# Shaping a nanobody against an ASCH domain protein

A glutamate on one of the target's helices sits at the heart of this site, ringed by nanobody side chains. The target is an ASCH domain-containing protein from Aciduliprofundum.

Target sequence: MTRYLNFSEDFMEKIKRGEKRATLRLGVKDYKVGEEVAIRCGDKIIGKAVIKSVNYKKFKELSQEDIILDGYKKKDELKSALEKFYGKFSEDNIFTQIIFELSEVH

Starting nanobody: QVQLVESGGGLVQAGGSLRLSCAASGSTISDYVMGWYRQAPGKQRDFLAVIAPSGYAVYADSVKGRFTISRDNAKNTAYLQMNSLKVEDTAVYYCAALDLNGGGKRYWGQGTQVTVSS

Computed backbone of the complex, before any changes:
Amino acid sequence: MTRYLNFSEDFMEKIKRGEKRATLRLGVKDYKVGEEVAIRCGDKIIGKAVIKSVNYKKFKELSQEDIILDGYKKKDELKSALEKFYGKFSEDNIFTQIIFELSEVH
Amino acid sequence: QVQLVESGGGLVQAGGSLRLSCAASGSTISDYVMGWYRQAPGKQRDFLAVIAPSGYAVYADSVKGRFTISRDNAKNTAYLQMNSLKVEDTAVYYCAALDLNGGGKRYWGQGTQVTVSS
């Protein structure tokens, strides 16, 4: 039984090019390293990925390396994008960082 | 575990250039986001540049157009080309690596001194 990892359609090309290798989900999520997931962007399943790392970080703890891995240039851009999904949140809010690697592309 | 060793620092006149190297061992850098930072005495460590495994790079505004980050996965090395150096670029320069497969841990080198004289 394959879980989905859902993204807006806007991320499709970044994910396919390997520019976006991570996603931040508000709270503590129970993804497992080694788990295979289907990647869905908008209405399209674009492939499958293997989860390489699952990390719990406060928003304030994110490094520039975390930000670029998530497909953004600056922390403010990432914060704005997350606020569109979750509304306002504290710098102390915990996110689950899911690092993934595409294993199949459709 | 990756170990990082920076080299290429030294004394250079203002307007000059230096190329810093960050040689990695213990792991291939193909699994890492590589970065460069610097720290002047009494200041916080400042972000300069990062480069993803894909080659996509982001720069701090203060160095954009003067500094170029690159990576050579075959040599297991990341680089920082620094041009048009200014006295205010004087600092200890640090390489960083974020493991895509590890628990979100960044690794640091010991640093290399860059001194820009007027």

All structures and outcomes here are computed predictions, with nothing measured at the bench. Residues are numbered sequentially along each chain, not by an antibody scheme.

That glutamate, target E65, begins with a hydrogen bond to nanobody Y37 and a salt bridge to nanobody R106. Nearby, CDR2 covers the target's helical I68, while CDR3 reaches the strand carrying target S53, N55 and K57. Each trial makes a swap in the incumbent, the best nanobody so far, and is judged against it.

## Trial 1: L98F

Q: L98, in CDR3, rests against target E65 and D66. How does phenylalanine fare there?

A: It ranks far lower, and the complex can no longer be modelled with confidence. A rigid ring may be too bulky for the space beside the helix.

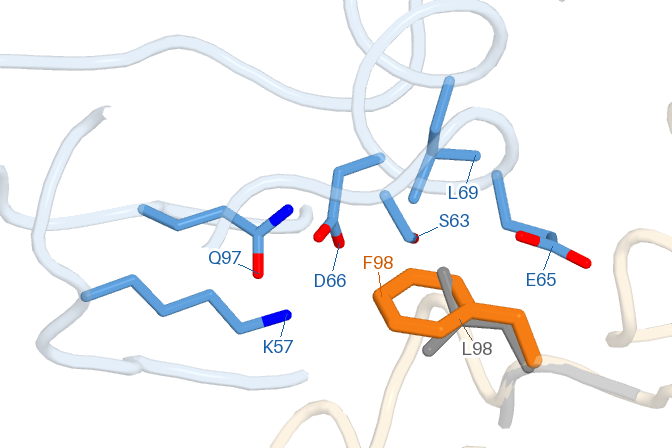
L98F overlaid on the earlier pose near target E65 and D66, with the old side chain gray, the new one orange and target residues blue. Throughout, dashed lines are the polar contacts of just the one model drawn; the discussion ignores those that don't recur across predictions.

## Trial 2: N101S

Q: N101, in CDR3, only grazes target K52 and S53. What follows from shortening it to serine?

A: The predicted effect is strongly negative, and no reliable placement emerges. Such faint contacts do not explain so large a drop.

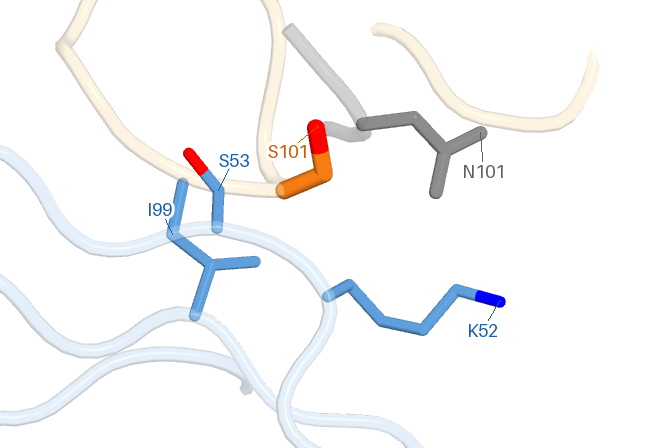
N101S overlaid on the earlier pose, beside target K52, S53 and I99.

## Trial 3: V50I

Q: V50, in CDR2, sits against target Q64, E65 and I68. What does isoleucine's extra carbon do?

A: The variant scores far below the incumbent, with its position on the target uncertain. Valine may already fill the room available against this helix.

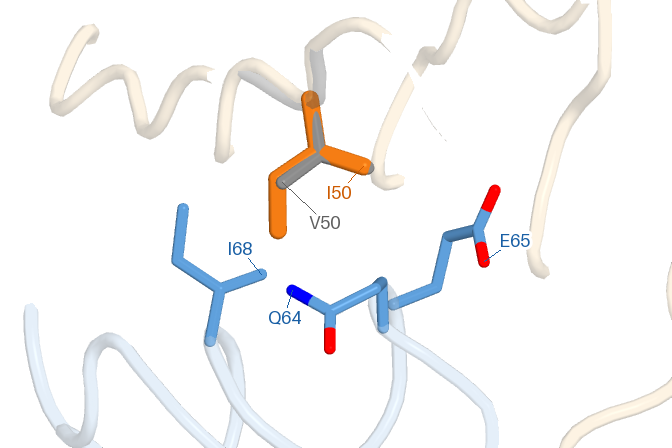
V50I overlaid on the earlier pose, facing target Q64, E65 and I68.

## Trial 4: G103Y

Q: G103, in CDR3, brushes target S53 and N55. What happens when it becomes tyrosine?

A: This swap is expected to reduce affinity sharply. No trustworthy complex is found, perhaps because the loop cannot hold a large ring so near the target strand.

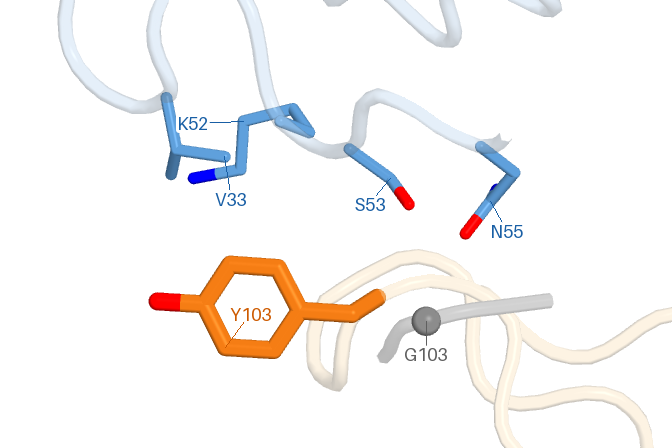
G103Y, shown with target K52, S53 and N55.

## Trial 5: A57G

Q: A57, in CDR2, makes glancing contact with target I68. What comes of removing its methyl group?

A: The design ranks much worse and has no dependable docking. The lost contact seems too small to be the cause, though glycine could loosen the CDR2 backbone.

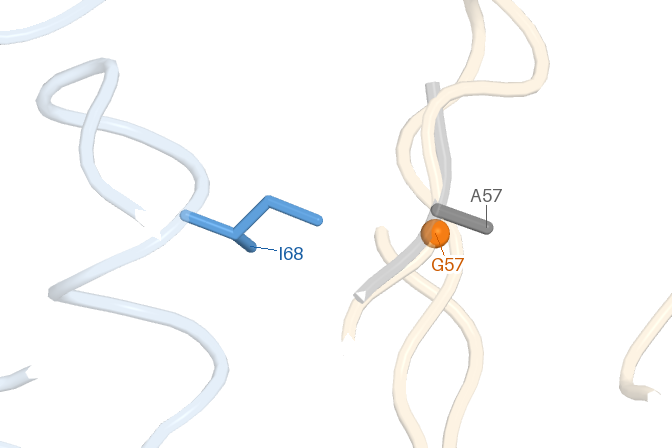
A57G, shown with target I68.

## Trial 6: R106N

Q: R106, in CDR3, leans on target S63 and E65 and forms a salt bridge with the latter. How does asparagine compare?

A: It scores far below arginine, leaving the binding mode unresolved. Short and neutral, asparagine cannot replace the charge pairing, which is the likely loss.

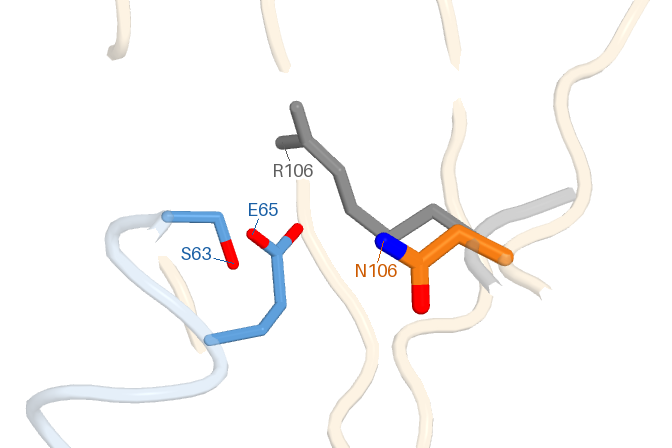
R106N overlaid on the earlier pose, next to target S63 and E65.

## Trial 7: L100W

Q: L100, in CDR3, nestles against target L69 and I99. What does tryptophan make of this hydrophobic patch?

A: The predicted effect is heavily negative, with no credible arrangement of the two proteins. The patch probably has room for leucine but not for a fused ring system.

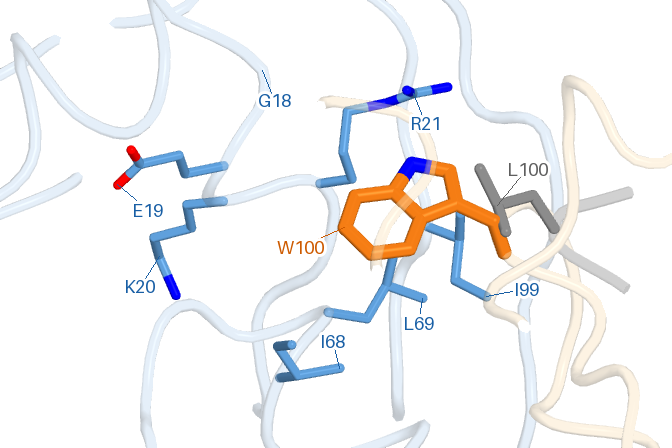
L100W overlaid on the earlier pose, among target R21, I68, L69 and I99.

## Trial 8: G102K

Q: The backbone of G102, in CDR3, hydrogen-bonds to target S53. How does lysine do here?

A: It ranks lower, and its placement is uncertain. The loop may need a backbone shape that glycine adopts most easily. After all these trials, the starting design is still the incumbent.

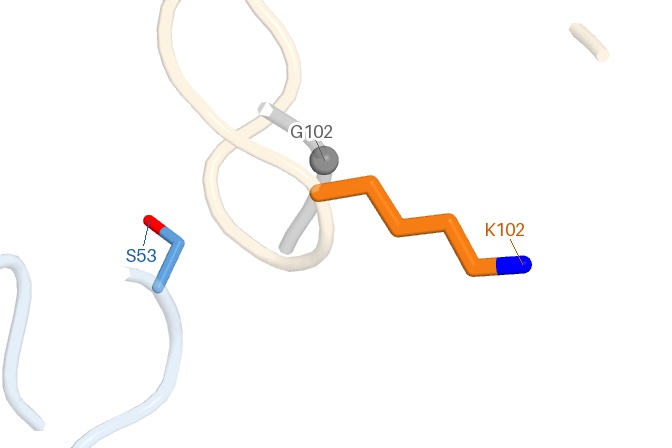
G102K, shown with target S53.

## Trial 9: V58A

Q: V58, in CDR2, lies against target I68 and K73. What is the effect of trimming it to alanine?

A: The variant ranks far higher and becomes the incumbent. A58 touches target K73 but no longer I68. Elsewhere, nanobody A52 meets target I68, nanobody Y56 reaches target G71, and the backbone of nanobody A57 hydrogen-bonds to target K73, while nanobody V50 leaves target Q64. The smaller side chain probably lets CDR2 settle more comfortably against the target.

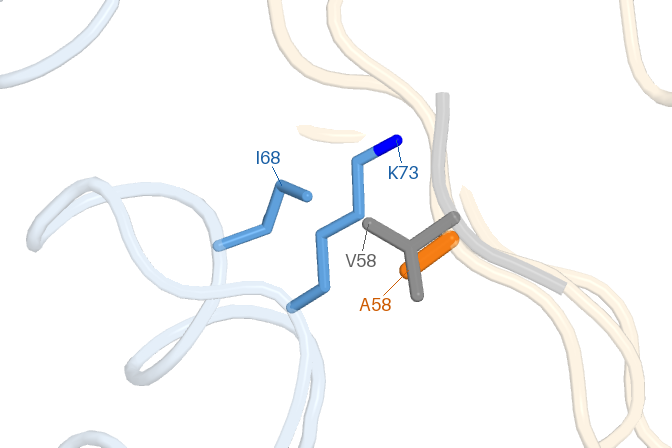
V58A, shown with target I68 and K73.

## Trial 10: N101S

Q: With V58A in place, N101 still only skims target K52 and S53. How does serine fare in this setting?

A: It ranks worse, so asparagine stays. S101 keeps just a faint touch on target K52. Serine may be too short to reach the strand well, though the contacts are weak evidence.

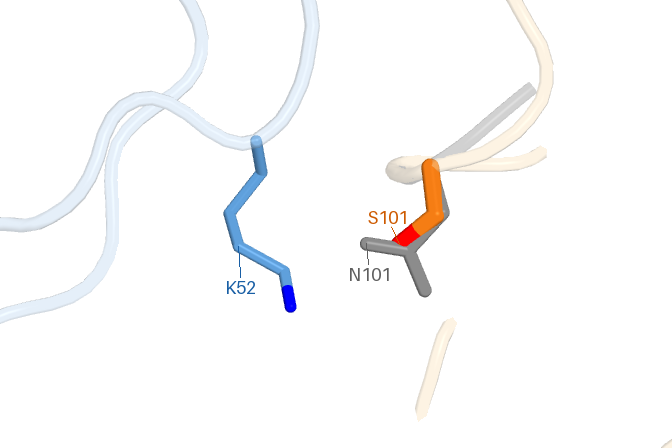
N101S, shown with target K52.

## Trial 11: G103N

Q: G103 remains in light contact with target S53 and N55. What does asparagine bring?

A: The swap is expected to enhance affinity, making V58A+G103N the incumbent. N103 merely brushes target N55, so the contacts do not account for the gain. A modest polar side chain might steady the loop without the bulk of the tyrosine tried earlier.

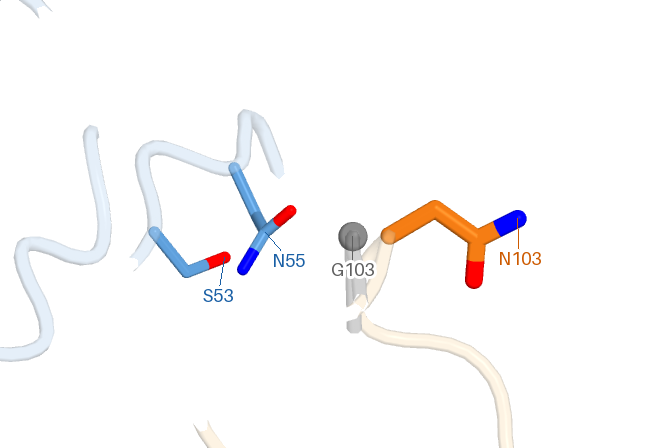
G103N, shown with target S53 and N55.

## Trial 12: L98R

Q: L98 lies against the acidic pair of target E65 and D66. What happens with a positively charged arginine?

A: The predicted effect is negative, and the swap is dropped. R98 keeps contact with target E65, forms a salt bridge with D66 and hydrogen-bonds to Q97. However, it also approaches the target's positive K57, and nanobody G104 loses its backbone hydrogen bonds to target N55 and K57. Taken with L98F, this suggests that side chains larger than leucine disturb the fit of CDR3.

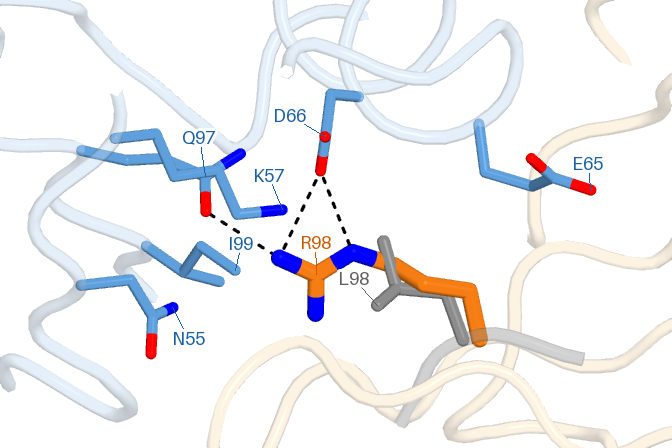
L98R, shown with target N55, K57, E65, D66 and Q97.

## Trial 13: A52Y

Q: A52, in CDR2, touches target I68. How does tyrosine perform in its place?

A: Tyrosine ranks far worse and yields no convincing complex. Its long, rigid ring would probably crowd the helix around target I68.

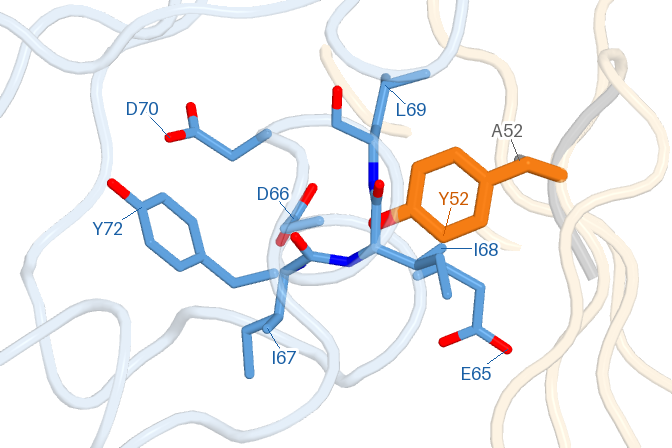
A52Y overlaid on the earlier pose, near target E65, I68, L69 and Y72.

## Trial 14: A52L

Q: Starting again from A52 and its contact with target I68, how does leucine perform?

A: Leucine scores above the incumbent and is carried forward. L52 spans target I68 and E19. Nanobody S54 gains a hydrogen bond to the backbone of target G18, and nanobody D31 gains a salt bridge with target R21, although it also nears the like-charged target E101. In exchange, nanobody Y56 leaves target G71 and K73, and nanobody A57 loses its hydrogen bond to K73. Leucine seems to fill a gap that tyrosine overfills, drawing CDR2 toward the target's G18 loop.

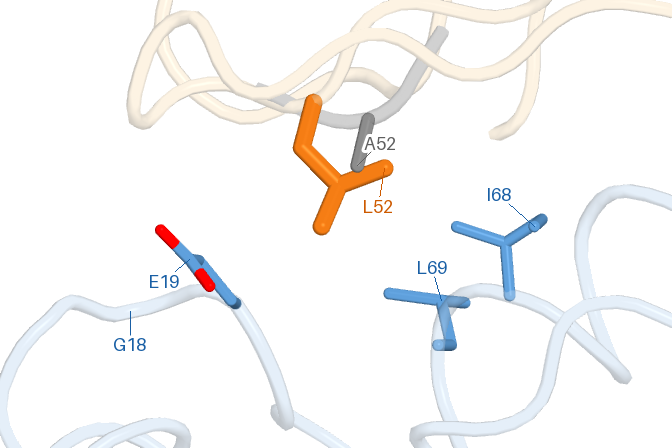
A52L, shown with target G18, E19, I68 and L69.

## Trial 15: G104Q

Q: G104, in CDR3, hydrogen-bonds through its backbone to target N55 and K57. What does glutamine change?

A: The design ranks lower, and glycine is retained. Q104 lies against target N55 and I99 and hydrogen-bonds to K57 and Q97. Nanobody G102 gains hydrogen bonds to target K52 and S53, and nanobody L98 touches target E65. Meanwhile, nanobody V33, L100 and N101 lose their links to target E65, S53 and K52, respectively. Making room for glutamine apparently shifts the loop at a cost the new bonds do not repay.

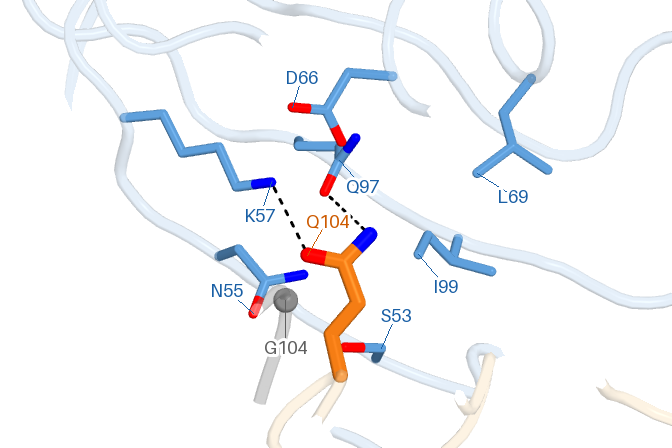
G104Q, shown with target N55, K57, Q97 and I99.

## Trial 16: G102S

Q: In the current incumbent, G102 only just reaches target S53 and N55. What is predicted for serine?

A: A large reduction in affinity is expected. The S102 backbone hydrogen-bonds to target S53, but nanobody N101 leaves target K52, nanobody R106 leaves target S63, and nanobody G104 loses its bond to target K57. Since lysine also ranks lower here, the loop probably depends on glycine's backbone freedom.

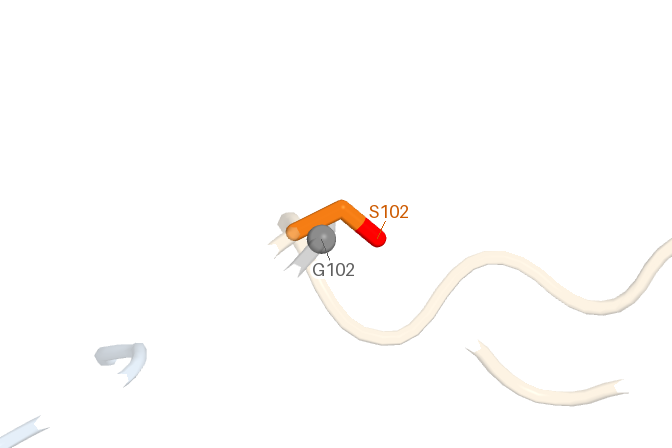
G102S, with no target residue near enough to be drawn.

## Trial 17: D31E

Q: D31, in CDR1, forms a salt bridge with target R21 while sitting near the negative target E101. What does the longer glutamate do?

A: It ranks about level, so the incumbent stands. E31 has the same attraction and the same unfavorable neighbor, which likely leaves the balance unchanged.

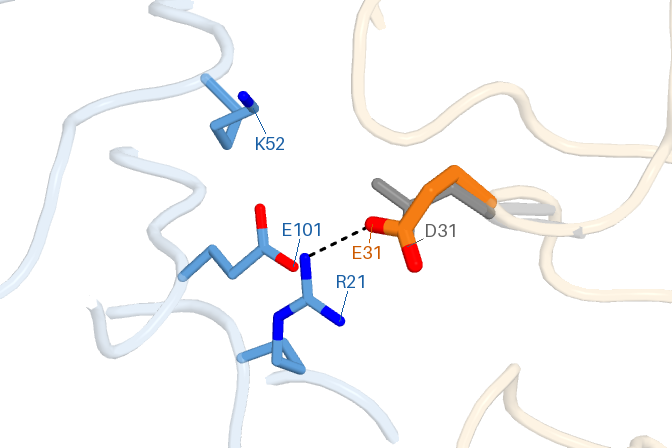
D31E, shown with target R21, K52 and E101.

## Trial 18: N101Q

Q: N101 now rests against target K52. What comes of lengthening it to glutamine?

A: The predicted effect is neutral, and the swap is not kept. Q101 also rests against target K52. Either amide seems able to reach this lysine, which the shorter serine only grazes.

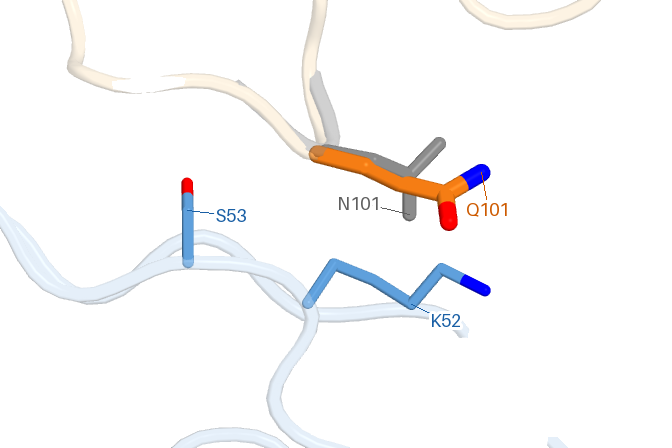
N101Q, shown with target K52 and S53.

## Trial 19: Y56E

Q: Y56, in CDR2, lies across target E19 and I68. How does glutamate compare?

A: It scores far below tyrosine, and the modelled complex becomes unreliable. The swap removes a ring that covers I68 and puts a negative charge near E19, and either change could be responsible.

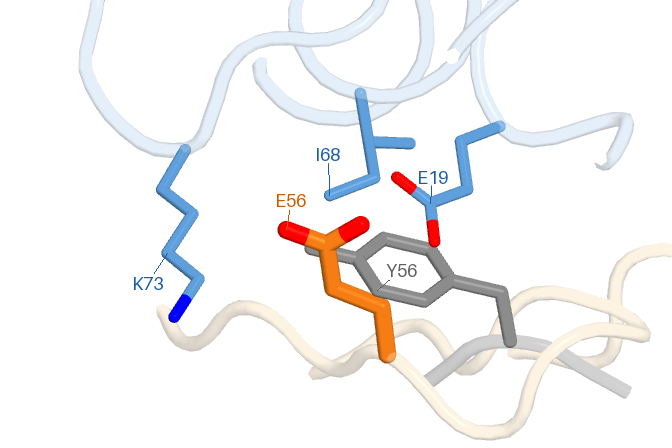
Y56E overlaid on the earlier pose, beside target E19, I68 and K73.

## The resulting design

The best design overall is A52L+V58A+G103N. It ranks far above the starting nanobody, and its interface is predicted with confidence.

Final sequence: QVQLVESGGGLVQAGGSLRLSCAASGSTISDYVMGWYRQAPGKQRDFLAVILPSGYAAYADSVKGRFTISRDNAKNTAYLQMNSLKVEDTAVYYCAALDLNGNGKRYWGQGTQVTVSS

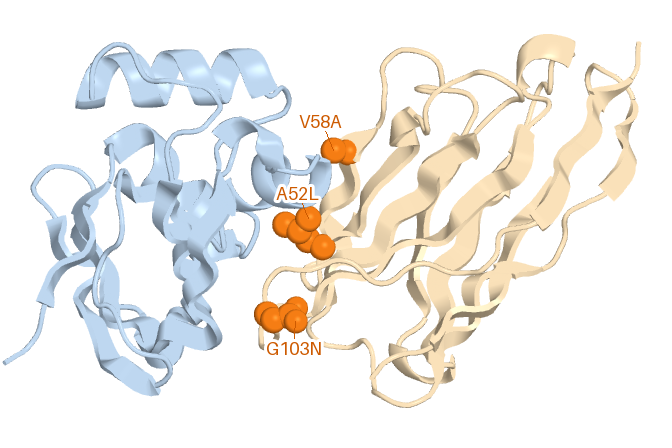
The whole final complex, with the target pale blue, the nanobody pale orange and the side chains that differ from the start as orange spheres.

## What this target wants from a binder

The predictions favor closely fitted hydrophobic cover over target I68. Nanobody V50, L52, Y56 and A58 all meet it in the final model, and size matters: valine at 50, leucine at 52, tyrosine at 56 and a small alanine at 58. A second nonpolar patch, target L69 and I99, suits nanobody L100.

At target E65, the predictions favor keeping the salt bridge from nanobody R106. Nanobody Y37 hydrogen-bonds to the same glutamate and V33 rests against it, though neither is varied in these trials. At the rim, either acidic residue at nanobody position 31 pairs with target R21.

Along the target strand from K52 to K57, the favored CDR3 makes its hydrogen bonds through the backbone. It has glycine at 102 and 104, an amide side chain at 101 and asparagine at 103.

The predictions disfavor aromatic rings at nanobody positions 52, 98, 100 and 103, glycine at 57 and glutamate at 56. They also argue against chasing a new salt bridge or hydrogen bond when it displaces CDR3 from its existing contacts.